The binder covers a mostly helical surface of ribosomal protein uL22 from Alphaproteobacteria, a component of the large ribosomal subunit. Leucine and isoleucine side chains form a nonpolar patch here, bordered by basic and acidic residues.

Target sequence: MTDTLRLSKAKLGVVRTSPIKLNNVAKLIRGLKADAALLQLKFCKKRISTEVRKCLLSAIANAENNHGMNIDDLYIDRIEVGKSILMKRFRARARGKGAKIEKFFSNITILLKERKA

Starting nanobody (VHH) sequence: EVQLVESGGGLVRAGGSLRLSCAASLRELEGRAYFVGWFRQDPGKEREFVAAIDQLGSSTSYPDSVKGRFTISKDNARNAVYLQMNNLKPEDTAVYYCAVRAFDDRRAKWYSYWGQGTQVTVSS

Predicted starting complex, target first:
């Protein structure tokens, strides 16, 4: 018998970190139940884990409020990490030559499904 | 204990506006993951989802019945959540409830907290 599964999605389009660093945090939570992932991210000491936790919370909220999914049965179906924006900036030249500054930005998309027992 | 107090309800003519407020105890949720929402209920019916906002105030959601007319917002300085209701219709008449869904890290469980509700009446 084939069941119709609903998906809940949330995306942070601009996260101030490299894609590699962001994916390292994403690896900790791929495939986990949403509740377990919230705990894993809370105790993760990496700076960016707070941002990932916020994205996960948004996906959880969407699942319950927009799709009527049971918040206790959610699991992480997929996390996509990609490059977003590379900002190149020059600072004012007080002493002649300015410095080039590059900031890496990434994006993260979290997809949740409802798993029924 | 998390306590939610709604205010701002009342009687308004169709096409009018009201701003509901939900205040006071969100600081008791510091450190917890949570999101805040508004629900409404006619007597004898199930509560209907109206709006939700995440903990930071950055992500909102609405059903089609109110999208474009209602706006949820969060004022972190005042620990308050607001529901701006514009272009009100008689079918928006209901008791409006503020609700919080919060995750307890130690028990790994979600808990729900509800206000007592505020009446909104929209006359023709």
């Amino acid at each position: 018998m084939t069941d119709t599964l609903r998906l809940s999605k949330a995306k942070l389009g601009v996260v101030r970190t490299s894609p590699i660093k962001l994916n390292n945090v994403a690896k900790l939570i791929r495939g986990l139940k949403a509740d377990a992932a919230l705990l894993q991210l809370k105790f993760c000491k990496k700076r960016i884990s707070t941002e990932v936790r916020k994205c996960l919370l948004s996906a959880i909220a969407n699942a319950e409020n927009n799709h009527g999914m049971n918040i206790d049965d959610l699991y992480i179906d997929r996390i996509e990490v990609g490059k977003s924006i590379l900002m190149k900036r020059f600072r004012a030249r007080a002493r002649g030559k300015g410095a080039k500054i590059e900031k890496f930005f990434s994006n993260i998309t979290i997809l949740l499904k409802e798993r029924k027992a | 204990e998390v306590q939610l107090v709604e205010s701002g309800g009342g009687l308004v003519r169709a096409g009018g506006s009201l701003r509901l407020s939900c205040a006071a105890s969100l600081r008791e949720l510091e450190g917890r993951a949570y999101f805040v929402g508004w629900f409404r209920q006619d007597p004898g019916k199930e509560r209907e989802f109206v709006a939700a906002i995440d903990q930071l105030g950055s992500s909102t959601s609405y059903p089609d019945s109110v999208k474009g007319r209602f706006t949820i917002s969060k004022d972190n300085a005042r620990n308050a959540v607001y529901l701006q209701m514009n272009n009100l219709k008689p079918e928006d008449t209901a008791v409006y409830y503020c609700a919080v869904r919060a995750f307890d890290d130690r028990r790994a469980k979600w808990y729900s907290y509800w206000g007592q509700g505020t009446q909104v009446t929209v006359s023709s």

Numbering is sequential along each chain rather than following an antibody scheme. Each candidate makes one or two swaps in the incumbent, the best binder so far. Every structure, like every gain, loss or neutral effect, is a computational estimate rather than a measurement.

## Candidate 1

Our model estimates that p.Asp105Ser with p.Ser112Arg, both in CDR3, boosts binding. Asp105 forms salt bridges with target Lys42 and Arg53; serine gives these up but still rests against target Leu39. Arg112 gains a salt bridge to target Glu64, where Ser112 has no lasting partner. The new bridge may outweigh those lost, although neither swap is tested alone. Both are carried forward.

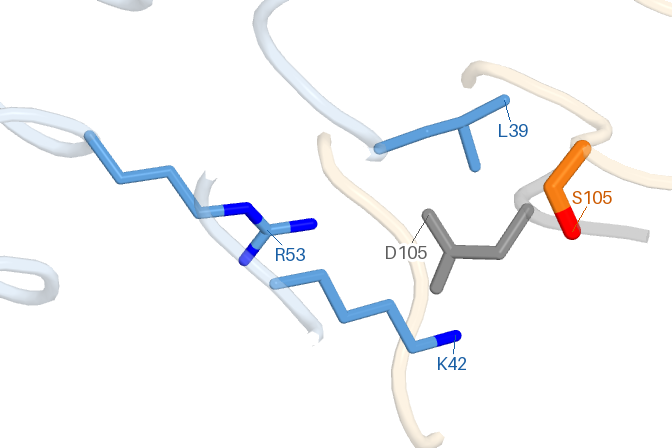
The p.Asp105Ser swap, with the old side chain gray, the new one orange, and target Leu39, Lys42 and Arg53 blue. Throughout, dashed lines are the polar contacts of just the one model drawn; some don't hold up in repeat predictions, and the text doesn't count them.

## Candidate 2

If p.Phe35Ser in CDR1 and p.Ser58Asp in CDR2 are made, binding is likely to be far poorer. Phe35 lies against target Ala61 and Ile71, whereas binder Ser58 only grazes target Lys54. The variant cannot be placed reliably, so loss of the nonpolar ring is only a suspected cause.

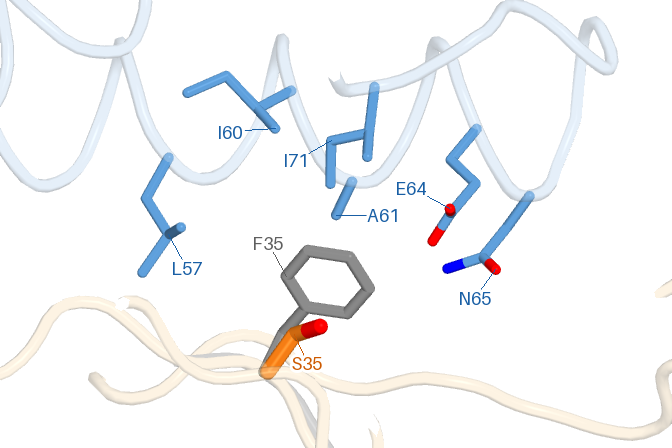
The p.Phe35Ser swap, overlaid on the incumbent's pose near target Leu57, Ala61 and Ile71.

## Candidate 3

Carrying p.Gly31Asp in CDR1, the binder is predicted to bind far worse than the incumbent. The backbone of Gly31 hydrogen-bonds to target Lys42, and no dependable complex emerges with aspartate. Although an acid might seem to suit a nearby lysine, the loop may need a backbone shape that glycine adopts more easily.

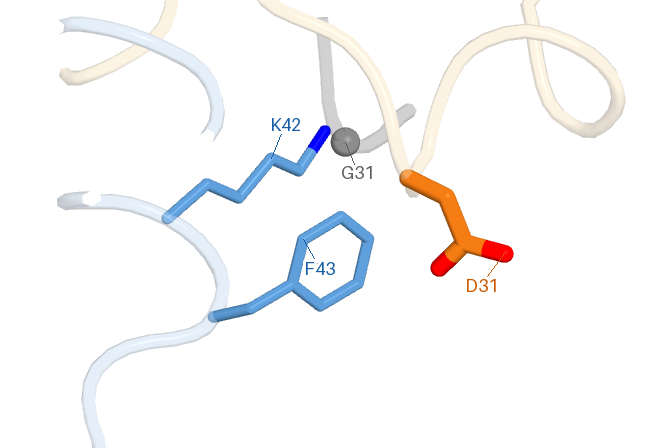
The p.Gly31Asp swap beside target Lys42 and Phe43.

## Candidate 4

Our model estimates that p.Ser105Arg in CDR3 greatly diminishes binding. Serine touches target Leu39, while the contacts of arginine are unresolved. Since aspartate here can pair with target Lys42 and Arg53, a long, positive side chain plausibly meets repulsion or crowding.

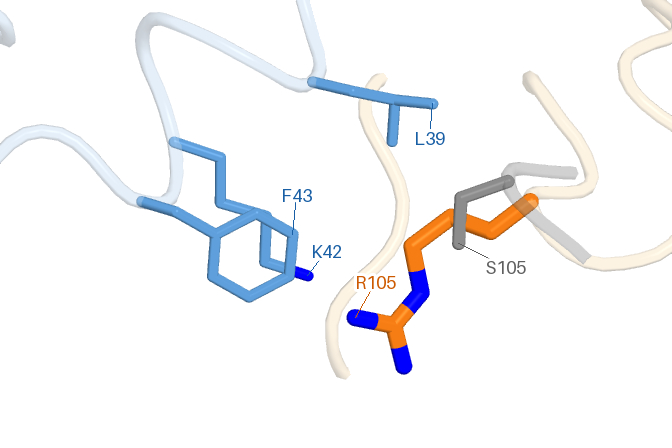
The p.Ser105Arg swap beside target Leu39, Lys42 and Phe43.

## Candidate 5

If p.Leu56Ile and p.Ser59Pro are made in CDR2, binding is likely to be comparable. Isoleucine, similar to leucine in size and chemistry, keeps the packing against target Lys54. Proline loses only a marginal contact with target Ser58. Neither swap is retained.

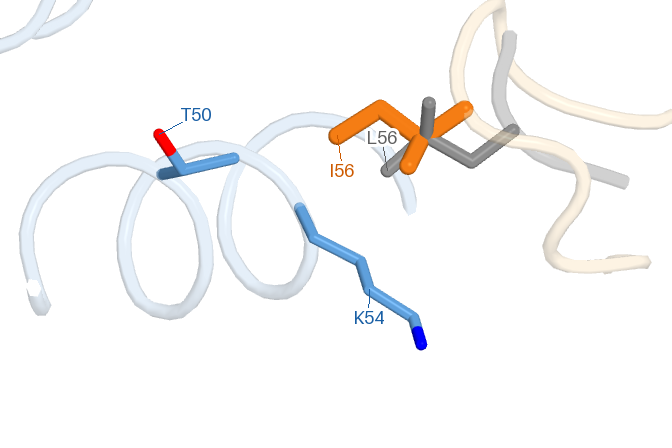
The p.Leu56Ile swap beside target Thr50 and Lys54.

## Candidate 6

Carrying p.Ser105Asp and p.Arg112Asp in CDR3, the binder is expected to bind worse than the incumbent. Asp105 recovers its salt bridges to target Lys42 and Arg53, and binder Gly31, Ala33 and Ala52 gain contacts with target Arg53, Leu57 and Asn65, respectively. Asp112, however, loses the bridge to target Glu64 and may repel that acid. Together with the first candidate, this suggests that the charge at 112 matters more than the bridges from 105.

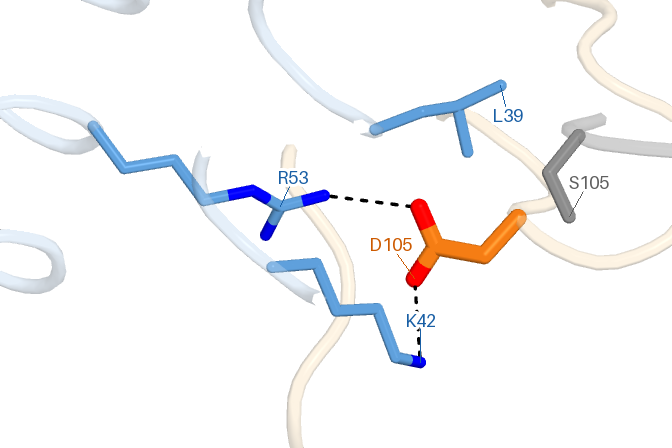
The p.Ser105Asp swap beside target Leu39, Lys42 and Arg53.

## Candidate 7

Our model estimates that p.Tyr34Ile in CDR1 with p.Ser59His in CDR2 diminishes binding. Both sites turn faint contacts into firmer ones: Ile34 packs against target Leu57, and His59 hydrogen-bonds to target Ser58. Binder Trp110 also reaches target Asp72. Yet binder Gly31, Ala33 and Phe35 lose target Lys42, Leu38 and Ile71, respectively, so the local gains may come at the cost of unseating CDR1.

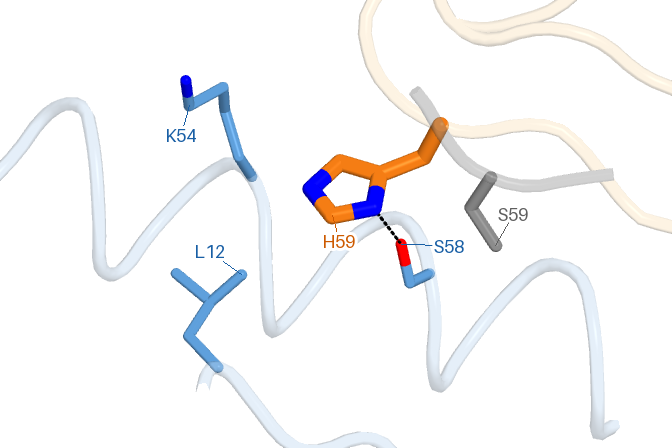
The p.Ser59His swap beside target Leu12, Lys54 and Ser58.

## Candidate 8

If p.Phe35Trp in CDR1 and p.Trp110Phe in CDR3 are made, binding is likely to be much poorer. In the incumbent, Phe35 meets target Ala61 and Ile71, while Trp110 covers target Leu38, Ile60 and Ile71 and hydrogen-bonds to target Asp35. Phenylalanine at 110 offers a smaller ring with no hydrogen-bond donor. That could be costly, but the variant has no trustworthy bound structure, and the two effects cannot be separated.

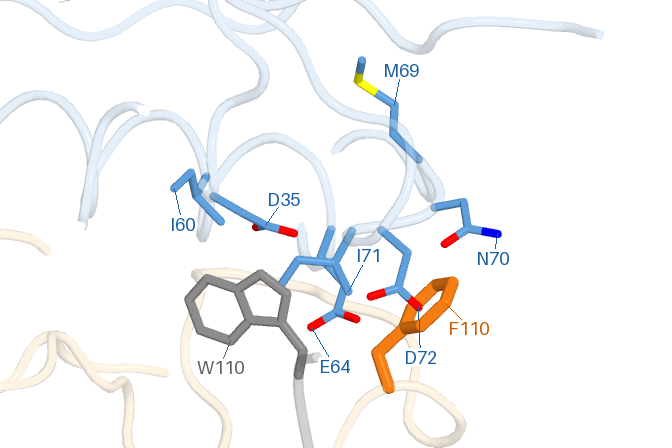
The p.Trp110Phe swap, overlaid on the incumbent's pose near target Asp35, Ile60 and Ile71.

## Candidate 9

Carrying p.Leu56Tyr in CDR2 and p.Arg101Asn in CDR3, the binder is predicted to bind far worse, and its placement becomes uncertain. Leu56 leans on target Lys54, and Arg101 both forms a salt bridge with target Glu64 and packs against target Ile71. Short, neutral asparagine cannot reproduce that bridge, though the bulkier tyrosine may also contribute.

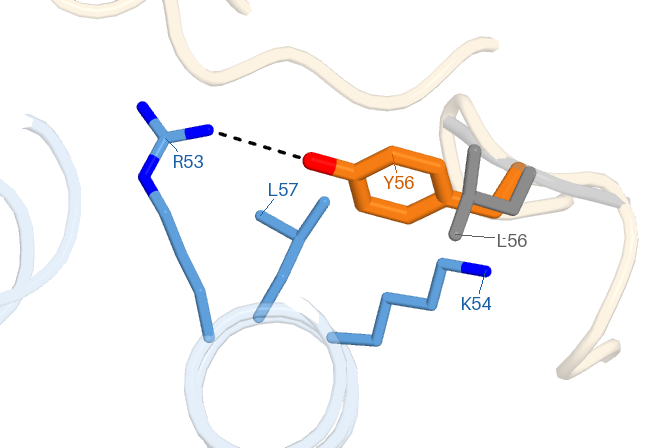
The p.Leu56Tyr swap beside target Arg53, Lys54 and Leu57.

## Candidate 10

Our model estimates that p.Leu56Phe in CDR2 with p.Phe103Gly in CDR3 sharply diminishes binding, leaving no convincing complex. Phe103 lies across target Asp35 and Leu39; glycine removes that packing surface and may loosen the loop. A ring replacing Leu56 against target Lys54 could add to the penalty.

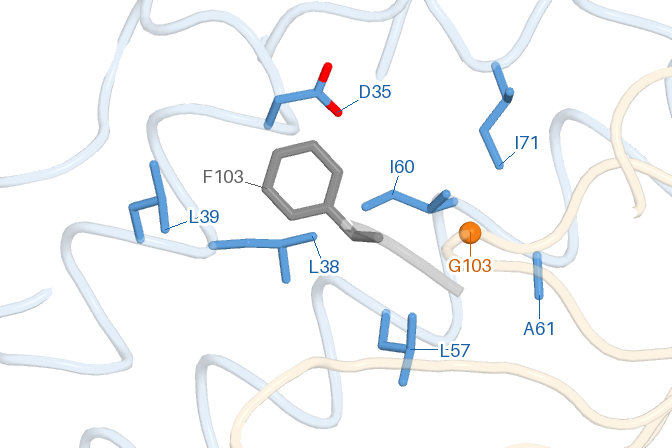
The p.Phe103Gly swap, overlaid on the incumbent's pose near target Asp35, Leu38 and Leu39.

## Candidate 11

If p.Gln55Leu is made in CDR2, binding is likely to be far poorer. The polar glutamine only brushes target Arg53 and Leu57, yet with nonpolar leucine the binder has no well-defined position. The contacts do not explain so large an effect.

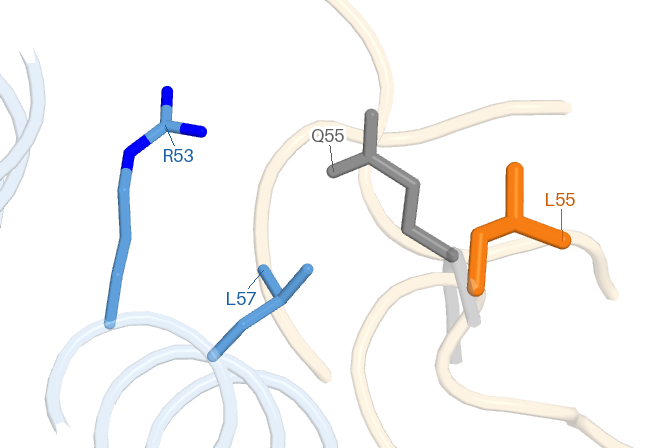
The p.Gln55Leu swap, overlaid on the incumbent's pose near target Arg53 and Leu57.

## Candidate 12

Carrying p.Tyr34Phe in CDR1 and p.Arg101Ile in CDR3, the binder is expected to bind much worse than the incumbent. Tyr34, which skims target Leu57, loses just a hydroxyl, whereas position 101 loses the charge that pairs with target Glu64. The latter seems the likelier cause, but it is not isolated, and the new contacts are unknown.

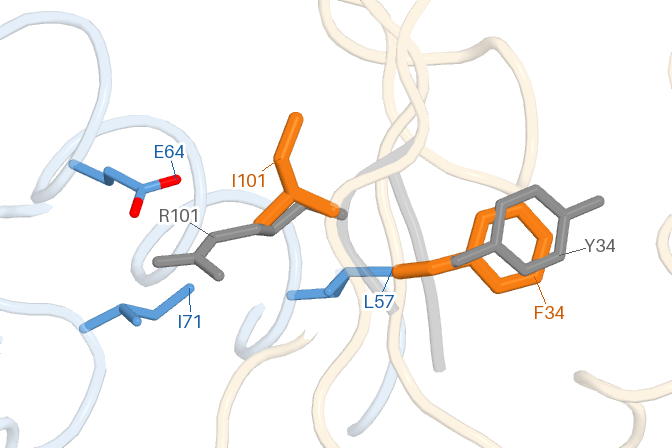
The p.Arg101Ile and p.Tyr34Phe swaps, overlaid on the incumbent's pose near target Leu57, Glu64 and Ile71.

## Candidate 13

Our model estimates that p.Phe35Val in CDR1 greatly diminishes binding, with no reliable bound arrangement. Valine is nonpolar but probably too short to replace the ring against target Ala61 and Ile71. This single swap indicates that hydrophobicity alone is insufficient here.

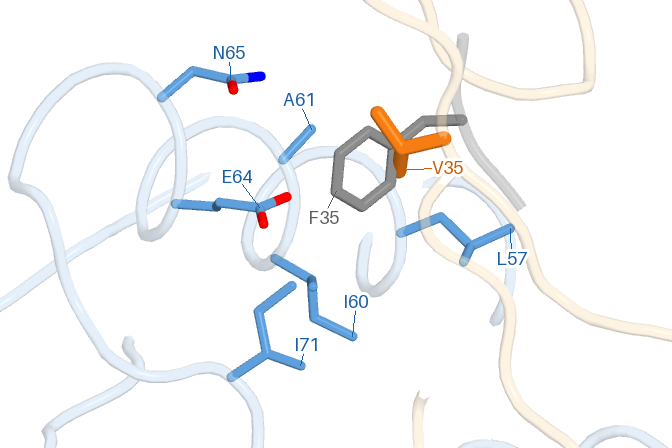
The p.Phe35Val swap beside target Leu57, Ile60, Ala61 and Ile71.

## Candidate 14

If p.Phe103Leu is made in CDR3, binding is likely to be far poorer. Leucine preserves nonpolar character, but the variant cannot be positioned with confidence. The broad, flat ring of phenylalanine may fit over target Asp35 and Leu39 in a way that neither leucine nor glycine can.

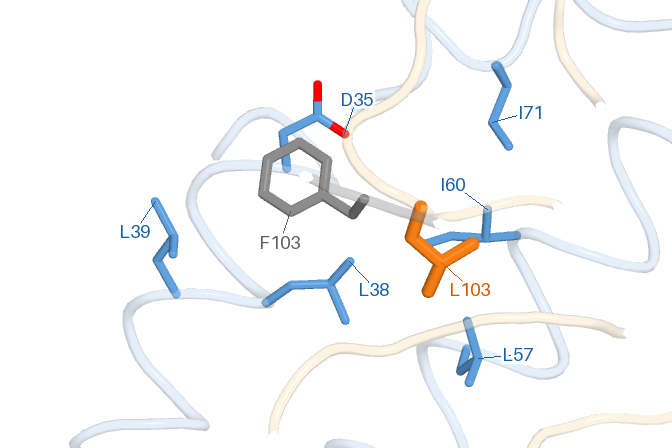
The p.Phe103Leu swap, overlaid on the incumbent's pose near target Asp35, Leu38 and Leu39.

## Candidate 15

Carrying p.Arg32Asn in CDR1, the binder is predicted to bind better than the incumbent. Arg32 makes only glancing contact with target Arg53; asparagine lightly touches both that residue and target Lys42, and binder Ala33 regains its packing against target Leu57. Removing a positive charge beside two basic residues may relieve repulsion and let the loop settle. The swap joins Ser105 and Arg112 in the new incumbent.

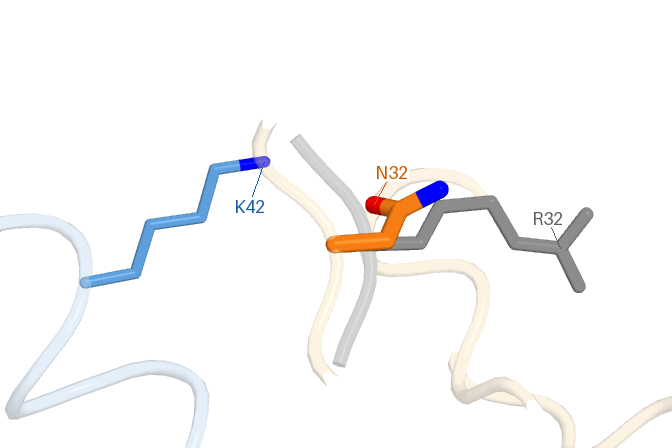
The p.Arg32Asn swap beside target Lys42.

## Candidate 16

Our model estimates that p.Ser59Gln in CDR2 with p.Arg101Met in CDR3 strongly diminishes binding and leaves the complex ill-defined. Ser59 scarcely meets target Ser58, while Arg101 engages target Glu64 and Ile71. Methionine keeps much of arginine's length without its charge, which again implicates the salt bridge, though a second swap is present.

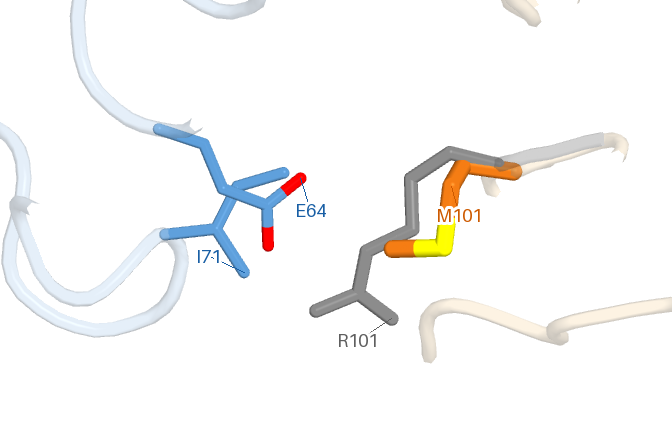
The p.Arg101Met swap, overlaid on the incumbent's pose near target Glu64 and Ile71.

## Candidate 17

If p.Tyr34Gly and p.Phe35Met are made in CDR1, binding is likely to be much poorer. Two adjacent rings disappear: Tyr34 at the edge of target Leu57, and Phe35 against target Leu57, Ala61 and Ile71. Flexible replacements may weaken both loop shape and packing, but no dependable structure shows which.

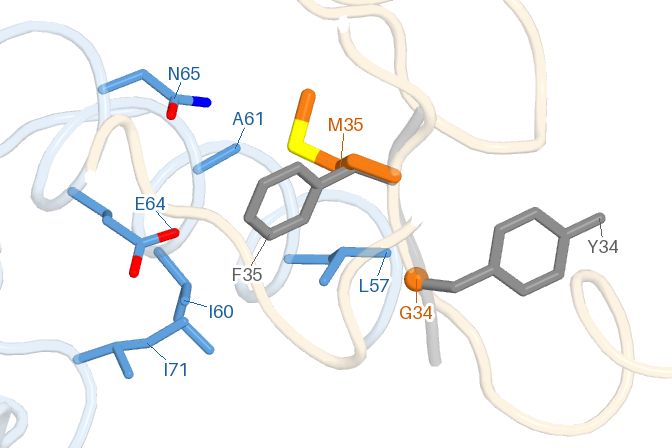
The p.Phe35Met and p.Tyr34Gly swaps, overlaid on the incumbent's pose near target Leu57, Ala61 and Ile71.

## Candidate 18

Carrying p.Phe35Trp in CDR1 and p.Ala102Val in CDR3, the binder is predicted to bind better than the incumbent. Trp35 keeps target Ala61 and Ile71 and exchanges target Leu57 for Ile60, while binder Ala33 loses target Leu38. Position 102 has no persistent target contact before or after. The larger ring may fill the patch better, or valine may steady CDR3; both swaps are kept. Because Trp35 is accommodated here, the loss in candidate 8 more plausibly involves the replacement of Trp110.

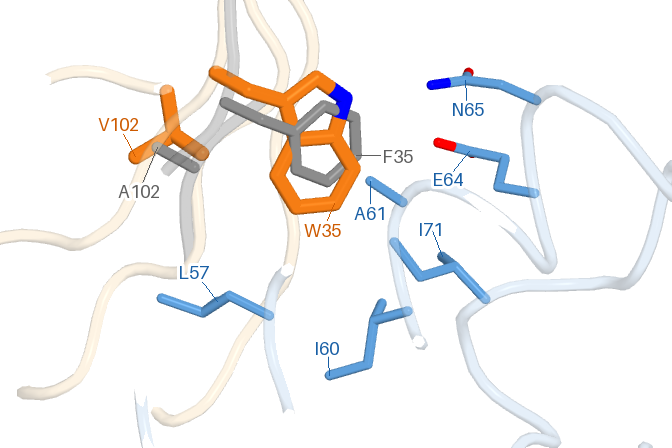
The p.Phe35Trp and p.Ala102Val swaps, with target Leu57, Ile60, Ala61 and Ile71.

## Requirements of the target surface

Candidate 18 is the best design overall, differing from the start by p.Arg32Asn, p.Phe35Trp, p.Ala102Val, p.Asp105Ser and p.Ser112Arg. It is predicted to bind far better than the starting nanobody, with moderate confidence in the modelled interface.

Final sequence: EVQLVESGGGLVRAGGSLRLSCAASLRELEGNAYWVGWFRQDPGKEREFVAAIDQLGSSTSYPDSVKGRFTISKDNARNAVYLQMNNLKPEDTAVYYCAVRVFDSRRAKWYRYWGQGTQVTVSS

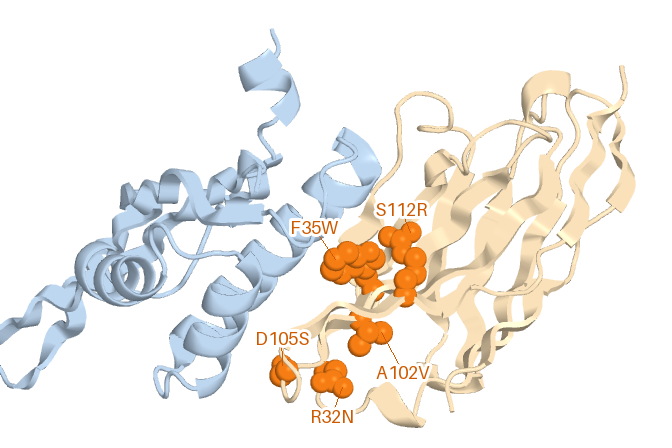
The final complex, with the target pale blue, the binder pale orange, and side chains that differ from the start as orange spheres.

The predictions favor large aromatic side chains over the nonpolar patch: tryptophan or phenylalanine at binder position 35 against target Ala61 and Ile71, Phe103 against target Asp35, Leu38 and Leu39, and Trp110 against target Leu38, Ile60 and Ile71. They also favor arginines at binder positions 101 and 112, both paired with target Glu64, although the evidence for 101, 110 and 112 comes only from double swaps.

Near target Lys42 and Arg53, the preferred binder residues are small and neutral: Gly31, Asn32 and Ser105. The predictions argue against arginine at 32 or 105, aspartate at 31, leucine at 55, and smaller aliphatic replacements for the rings at 35 and 103. New contacts at the margins appear to offer little if CDR1 loses its own.